The target was a NIPSNAP family protein from an unclassified Amycolatopsis, possibly a single domain of it.

Target sequence: MITCVVDYVIDPAKITEFERFAHAWMRLVAREGGAHHGYFLPAEGASDEARALFSFESLAAYEQYRALFGVDPEFIAADRIRDESGCVVRYRRTFLRPLLPDDD

Starting nanobody, numbered sequentially like the target: EVQLVESGGGVVQPGGSLRLSCAASGSIENVYRRAWYRQAPGKQRELVALINSNGITFSADSVKGRFTISRVNAKDTVYLQMNSLRPEDTALYYCYMEQEVGDWDLLYWGQGTLVTVSS

No experiment stands behind what follows; the structures and binding outcomes were all computed.

The first mutant combined D103Y and W104Y in the binder's CDR3. D103 had made a salt bridge to target R92 and a backbone hydrogen bond to R93, while W104 lay along the target's R90–R92 strand. The predicted effect on affinity was severely detrimental, and the starting design remained the reference. The complex could no longer be placed reliably. Losing a charge pair and a broad ring together may have loosened the loop, but neither swap could be blamed individually.

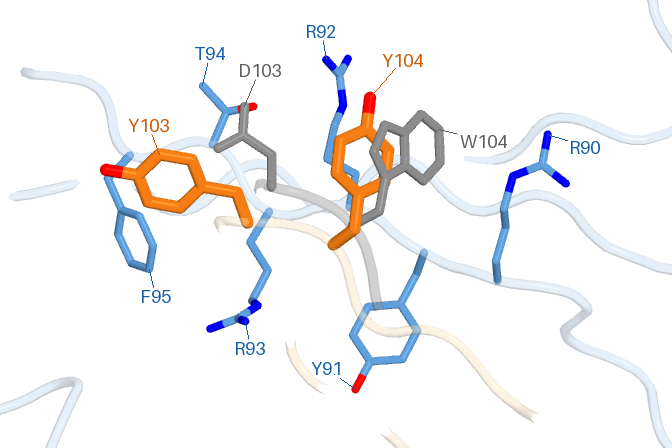
D103Y and W104Y beside target R90–F95, with old side chains in gray, new ones in orange and target residues in blue. Each close-up shows one of several predicted models, with close polar atoms joined by dashes; the discussion ignores those that don't recur across predictions.

L107T changed a CDR3 leucine that rested against target V88 and V89. This mutant was classed as strongly affinity-lowering in the prediction. Again no reliable binding mode emerged. A short, polar threonine was probably a poor cover for that hydrophobic patch.

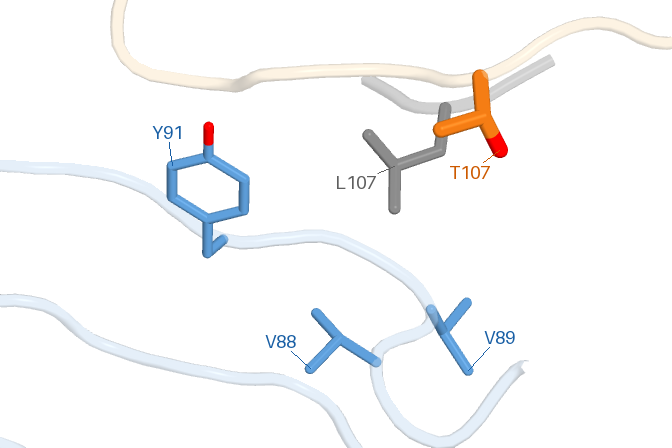
L107T near target V88, V89 and Y91.

Next, L107I was paired with R33I, which removed a CDR1 arginine that bridged to target D79 but also sat close to the like charge of R82. With both swaps, the target was expected to find the nanobody a looser partner. I33 only grazed target G70, and I107 only brushed R82, D83, V88 and V89. The missing salt bridge and the lighter packing could each have contributed.

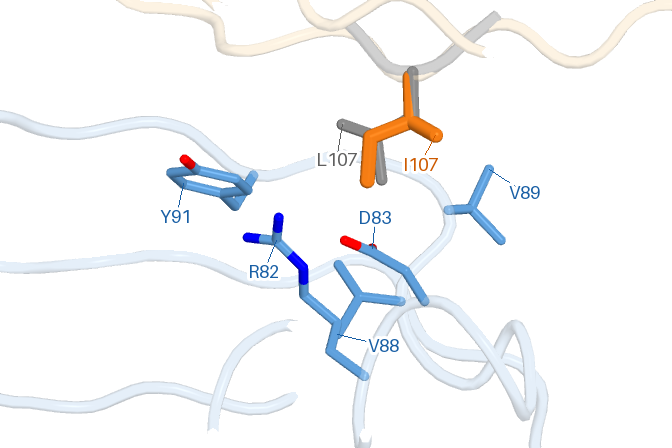
L107I among target R82, D83, V88, V89 and Y91.

L50I and E98L came together. In CDR2, L50 had touched target G70 and I76; in CDR3, E98 had formed a salt bridge with target R82. The modelled effect on affinity was beneficial, and this mutant became the reference. I50 kept I76, while L98 made only glancing contact with R82 and Y91. Binder N52 gained packing and a backbone hydrogen bond at target G70, L107 shifted from the valines to target Y91, and Y32 lost its hydrogen bond to that tyrosine. The E98 salt bridge was evidently dispensable, perhaps because burying a carboxylate was costly, though the credit could not be divided between the swaps.

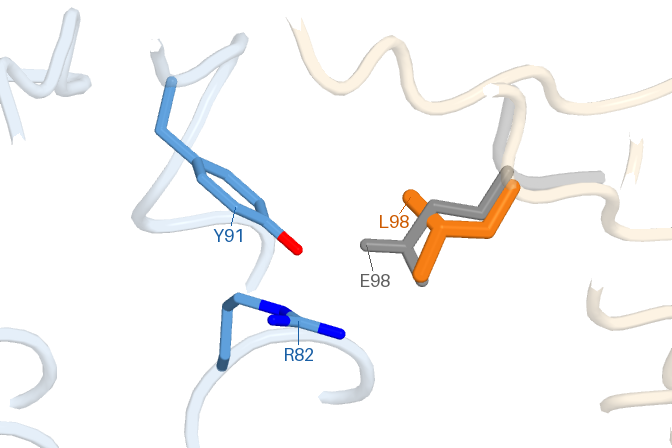
E98L beside target R82 and Y91.

D105S altered a CDR3 aspartate that lay against target Y91, shared a backbone hydrogen bond with it and bridged to R93. The prediction marked it as affinity-enhancing, and it joined the reference. Serine gave up the salt bridge but kept the Y91 interactions, while binder E100 picked up target R66 and L107 returned from Y91 to V88. A small neutral residue may have preserved the strand pairing without the cost of stripping water from a charge.

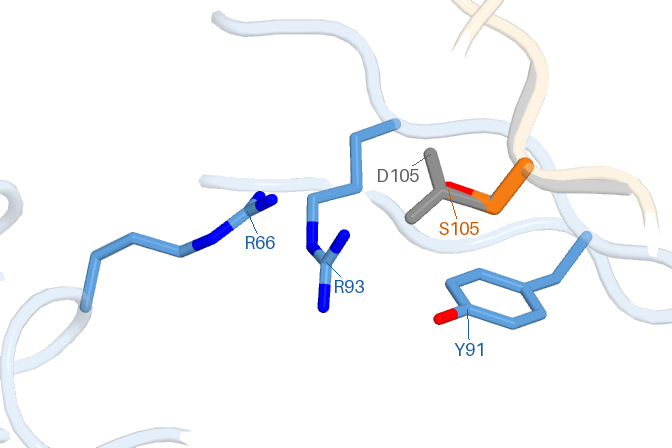
D105S with target R66, Y91 and R93.

F58Y added a hydroxyl to a CDR2 ring that leaned on target I76. The nanobody was predicted to be an essentially unchanged partner, and F58 stayed. Tyrosine made the same contact, and binder E100 gained a salt bridge to target R93. The ring seemed to be what counted.

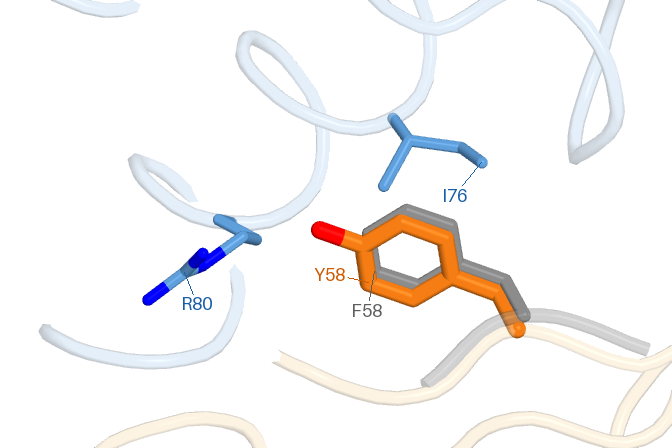
F58Y near target I76 and R80.

N52M replaced the CDR2 asparagine that touched target G70 and hydrogen-bonded to its backbone. The computed effect on affinity was detrimental. Methionine still reached G70 but offered no hydrogen bond, suggesting that this target loop needed a polar partner for its backbone.

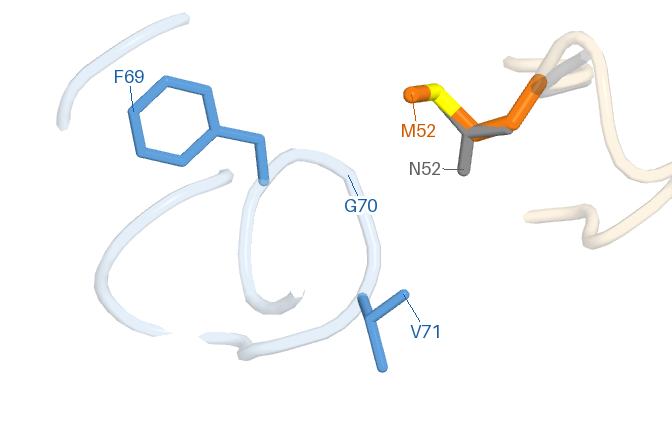
N52M against target F69, G70 and V71.

S105R put a long, basic side chain where serine had paired with target Y91. It was labelled strongly affinity-lowering by the calculation. The Y91 interactions survived and binder L107 moved from V88 to Y91, but the new arginine sat close to target R66 and R93. Repulsion was the likely cause.

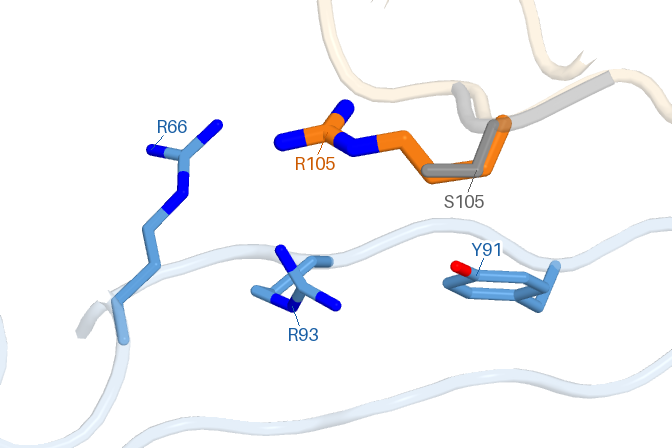
S105R beside target R66, Y91 and R93.

R33H and L98M changed the arginine bridging to target D79 and the leucine that skimmed target Y91. A much looser partner was predicted. H33 scarcely reached D79, M98 settled against Y91, and binder N52 lost its hold on G70. As with R33I, losing the D79 salt bridge was a plausible cause, though neither R33 swap was tested alone.

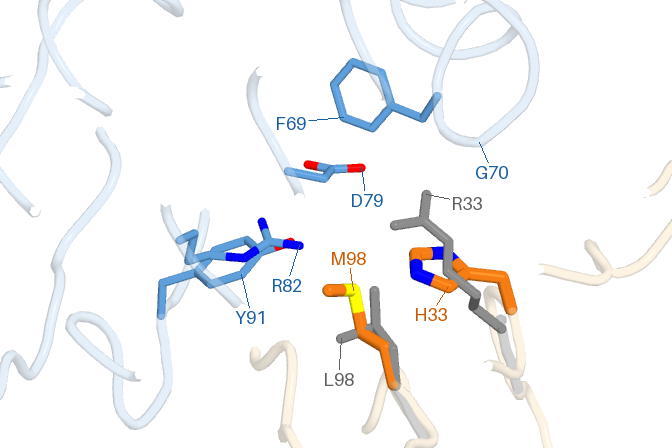
R33H and L98M with target F69, G70, D79, R82 and Y91.

Y96L was combined with D103Y. At the base of CDR3, Y96 had touched and hydrogen-bonded to target D83; D103 had lain against target R92 and paired with the backbone of R93. The expected effect on affinity was heavily detrimental. L96 still touched D83 but could not hydrogen-bond, and framework R45 lost its bond to the D83 backbone. Y103 kept its backbone pairing but left R92 for R93 and F95. Either the weakened network around D83 or the rearranged loop could have been responsible.

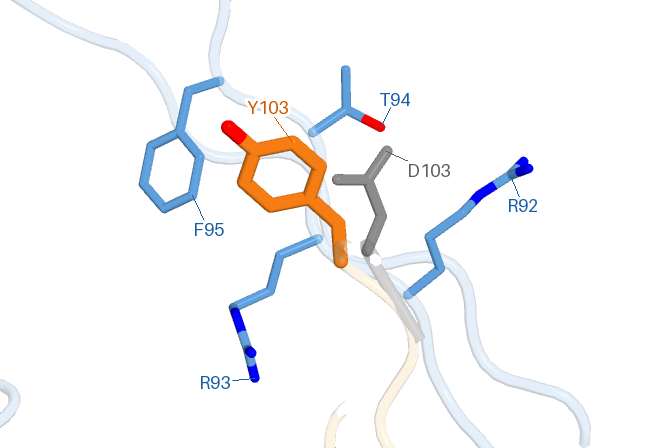
D103Y beside target R92, R93, T94 and F95.

L98F enlarged the leucine that had only light contact with target Y91. This mutant was predicted to be sharply affinity-lowering. Phenylalanine pressed against Y91 and binder E100 gained R93, while I56 lost target V71. The contacts did not readily explain so large a drop; the ring may have been too bulky to let the binder seat properly.

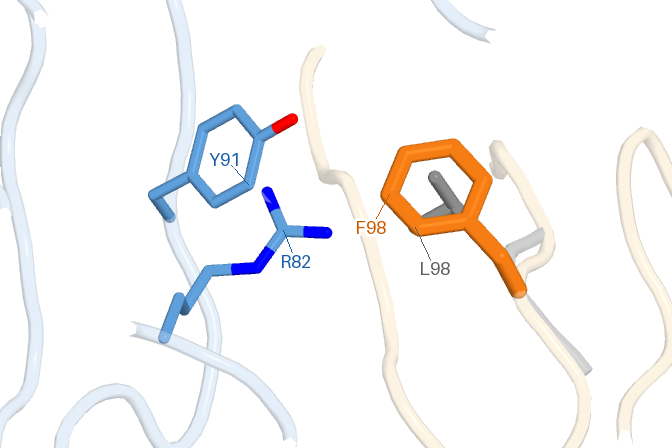
L98F near target R82 and Y91.

S105N revisited the serine paired with target Y91. In the model the target found this an equally good partner, and serine was retained. Asparagine kept the same Y91 interactions. Among several shifts nearby, binder Y96 gained a hydrogen bond to target R82 and E100 lost R66. The position appeared to tolerate a modest, uncharged polar side chain.

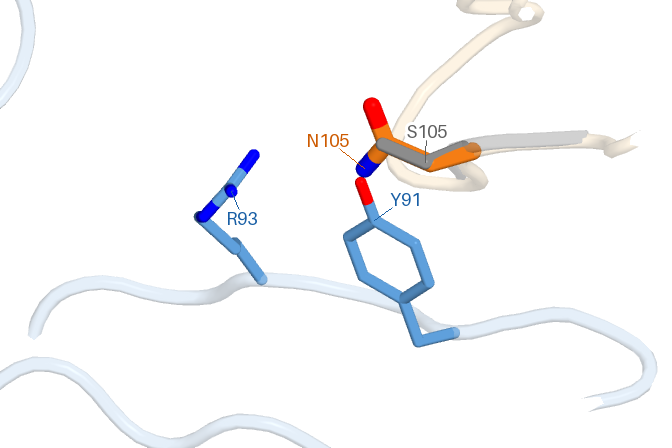
S105N with target Y91 and R93.

I56P and E100G removed a CDR2 isoleucine resting on target V71 and the CDR3 glutamate bridging to target R66. Their predicted effect on affinity was severely detrimental. Proline hardly met V71, glycine made no lasting contact, and binder D103 lost its backbone bond to R93. Both swaps also changed backbone flexibility, so either might have disturbed its loop.

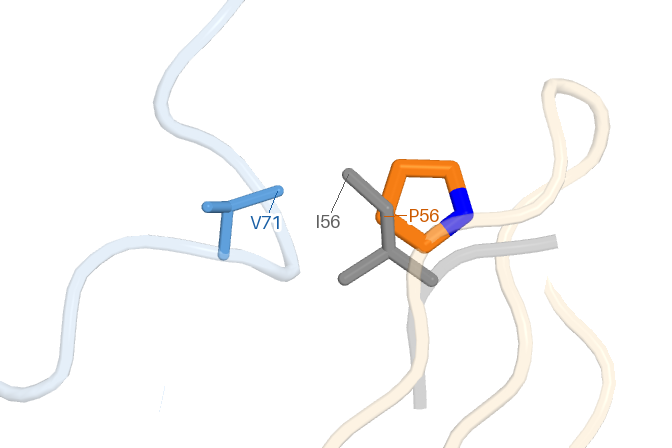
I56P next to target V71.

W104Y returned, this time with S105D. The tryptophan had spanned target R90, Y91 and R92, and the serine had paired with Y91. The pair was computed to be strongly affinity-lowering. Y104 reached only R92, while D105 kept Y91 and regained the R93 salt bridge. The smaller ring's reduced coverage was a likely factor, although the aspartate had already looked less favorable than serine.

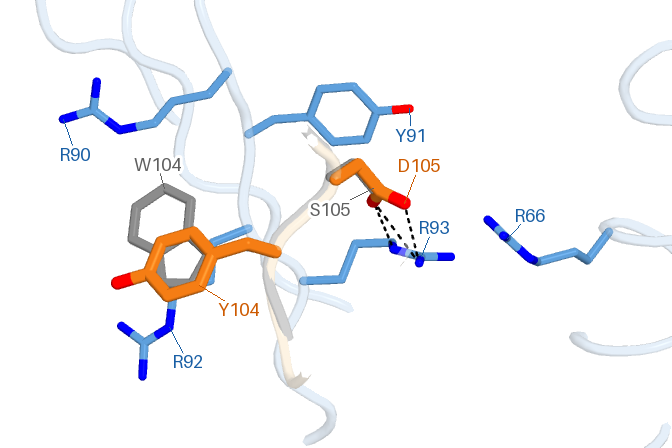
W104Y and S105D with target R66 and R90–R93.

Y32F and L107F followed. In CDR1, Y32 had been touching target R66 and F69, while L107 rested on target V88. The target was expected to find this mutant a tighter partner, and it became the reference. F32 kept only F69, but F107 spread across R82 and the strand from V88 to Y91, and binder E100 added a salt bridge to R93. The larger ring plausibly filled a site that threonine, isoleucine and leucine covered less well, though its contribution was not separated from that of Y32F.

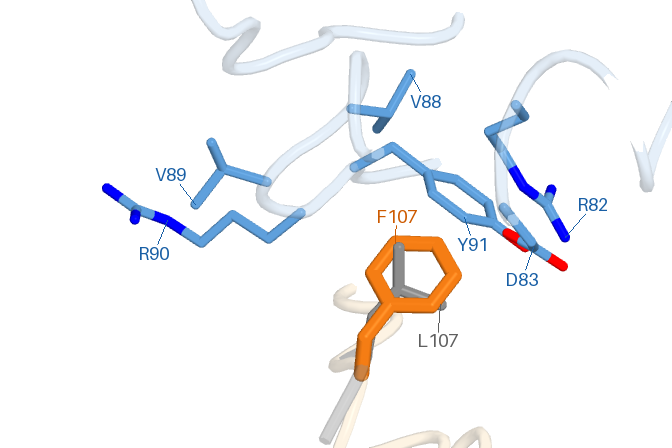
L107F among target R82, D83 and V88–Y91.

S105D was then tried alone, again replacing the serine paired with target Y91. The modelled effect on affinity was detrimental. Aspartate added a hydrogen bond to Y91 and a salt bridge to R93, while binder E100 lost R66. That loss had been harmless with asparagine, so the likelier explanation was the charge itself, partly buried and competing with E100 for R93.

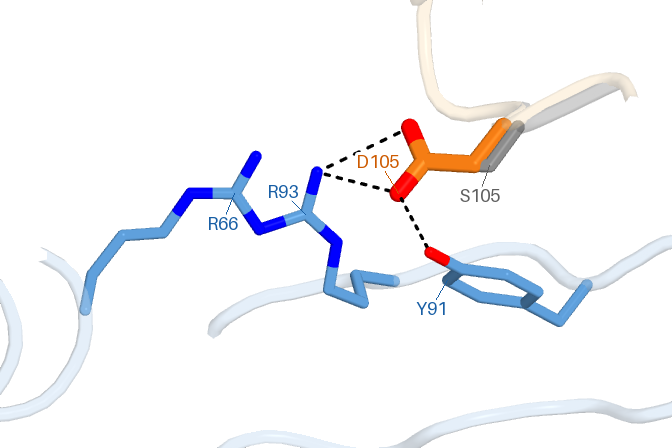
S105D beside target R66, Y91 and R93.

W104E put an acid in place of the tryptophan covering target R90, Y91 and R92. The prediction classed it as strongly affinity-lowering. Glutamate formed a salt bridge with R90 but gave up the packing along the strand. These arginines seemed better served by a broad aromatic surface than by an opposite charge.

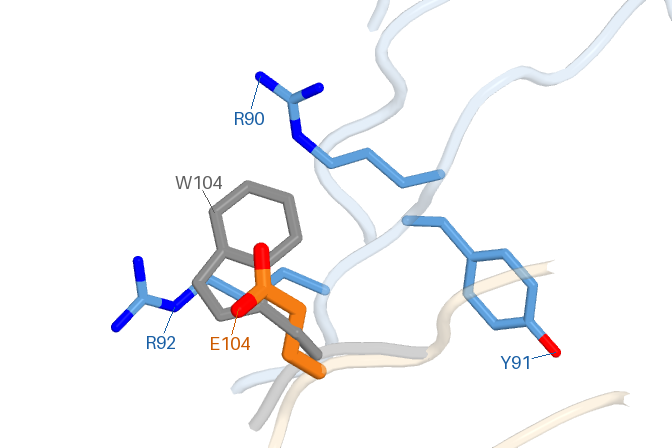
W104E with target R90, Y91 and R92.

The best design overall carried Y32F, L50I, E98L, D105S and L107F. It was predicted to bind far better than the starting nanobody, with a confidently modelled interface.

Final sequence: EVQLVESGGGVVQPGGSLRLSCAASGSIENVFRRAWYRQAPGKQRELVAIINSNGITFSADSVKGRFTISRVNAKDTVYLQMNSLRPEDTALYYCYMLQEVGDWSLFYWGQGTLVTVSS

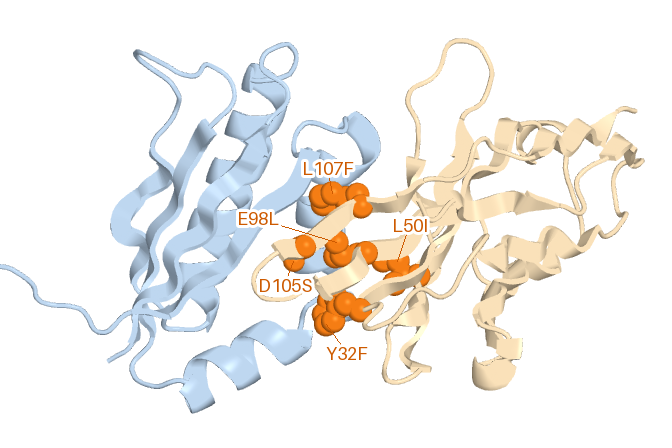
The final complex, with the target in pale blue, the binder in pale orange and side chains that differ from the start as orange spheres.

The predictions favored a binder whose CDR3 lay along the target's V88–T94 strand, pairing with its backbone through positions 103 and 105 and covering it with W104, L106 and F107. They favored large aromatics at 104 and 107, a small neutral polar residue at 105, and leucine at 98. The best design also kept acids at binder 100 and 103, facing target R66, R92 and R93, although these were only altered alongside other swaps.

On the target's helical side, the favored design held D79 with R33, and D83 with the hydrogen-bonding Y37, R45 and Y96, while L47 met R80 and E84. Hydrophobic side chains at binder 32, 50, 56 and 58 covered target F69, V71 and I76, with either phenylalanine or tyrosine acceptable at 58, and asparagine at 52 bonded to the G70 backbone. The predictions argued against either charge at 105, phenylalanine at 98, methionine at 52, threonine at 107, and trading the tryptophan at 104 for a salt bridge, however inviting this arginine-rich surface looked.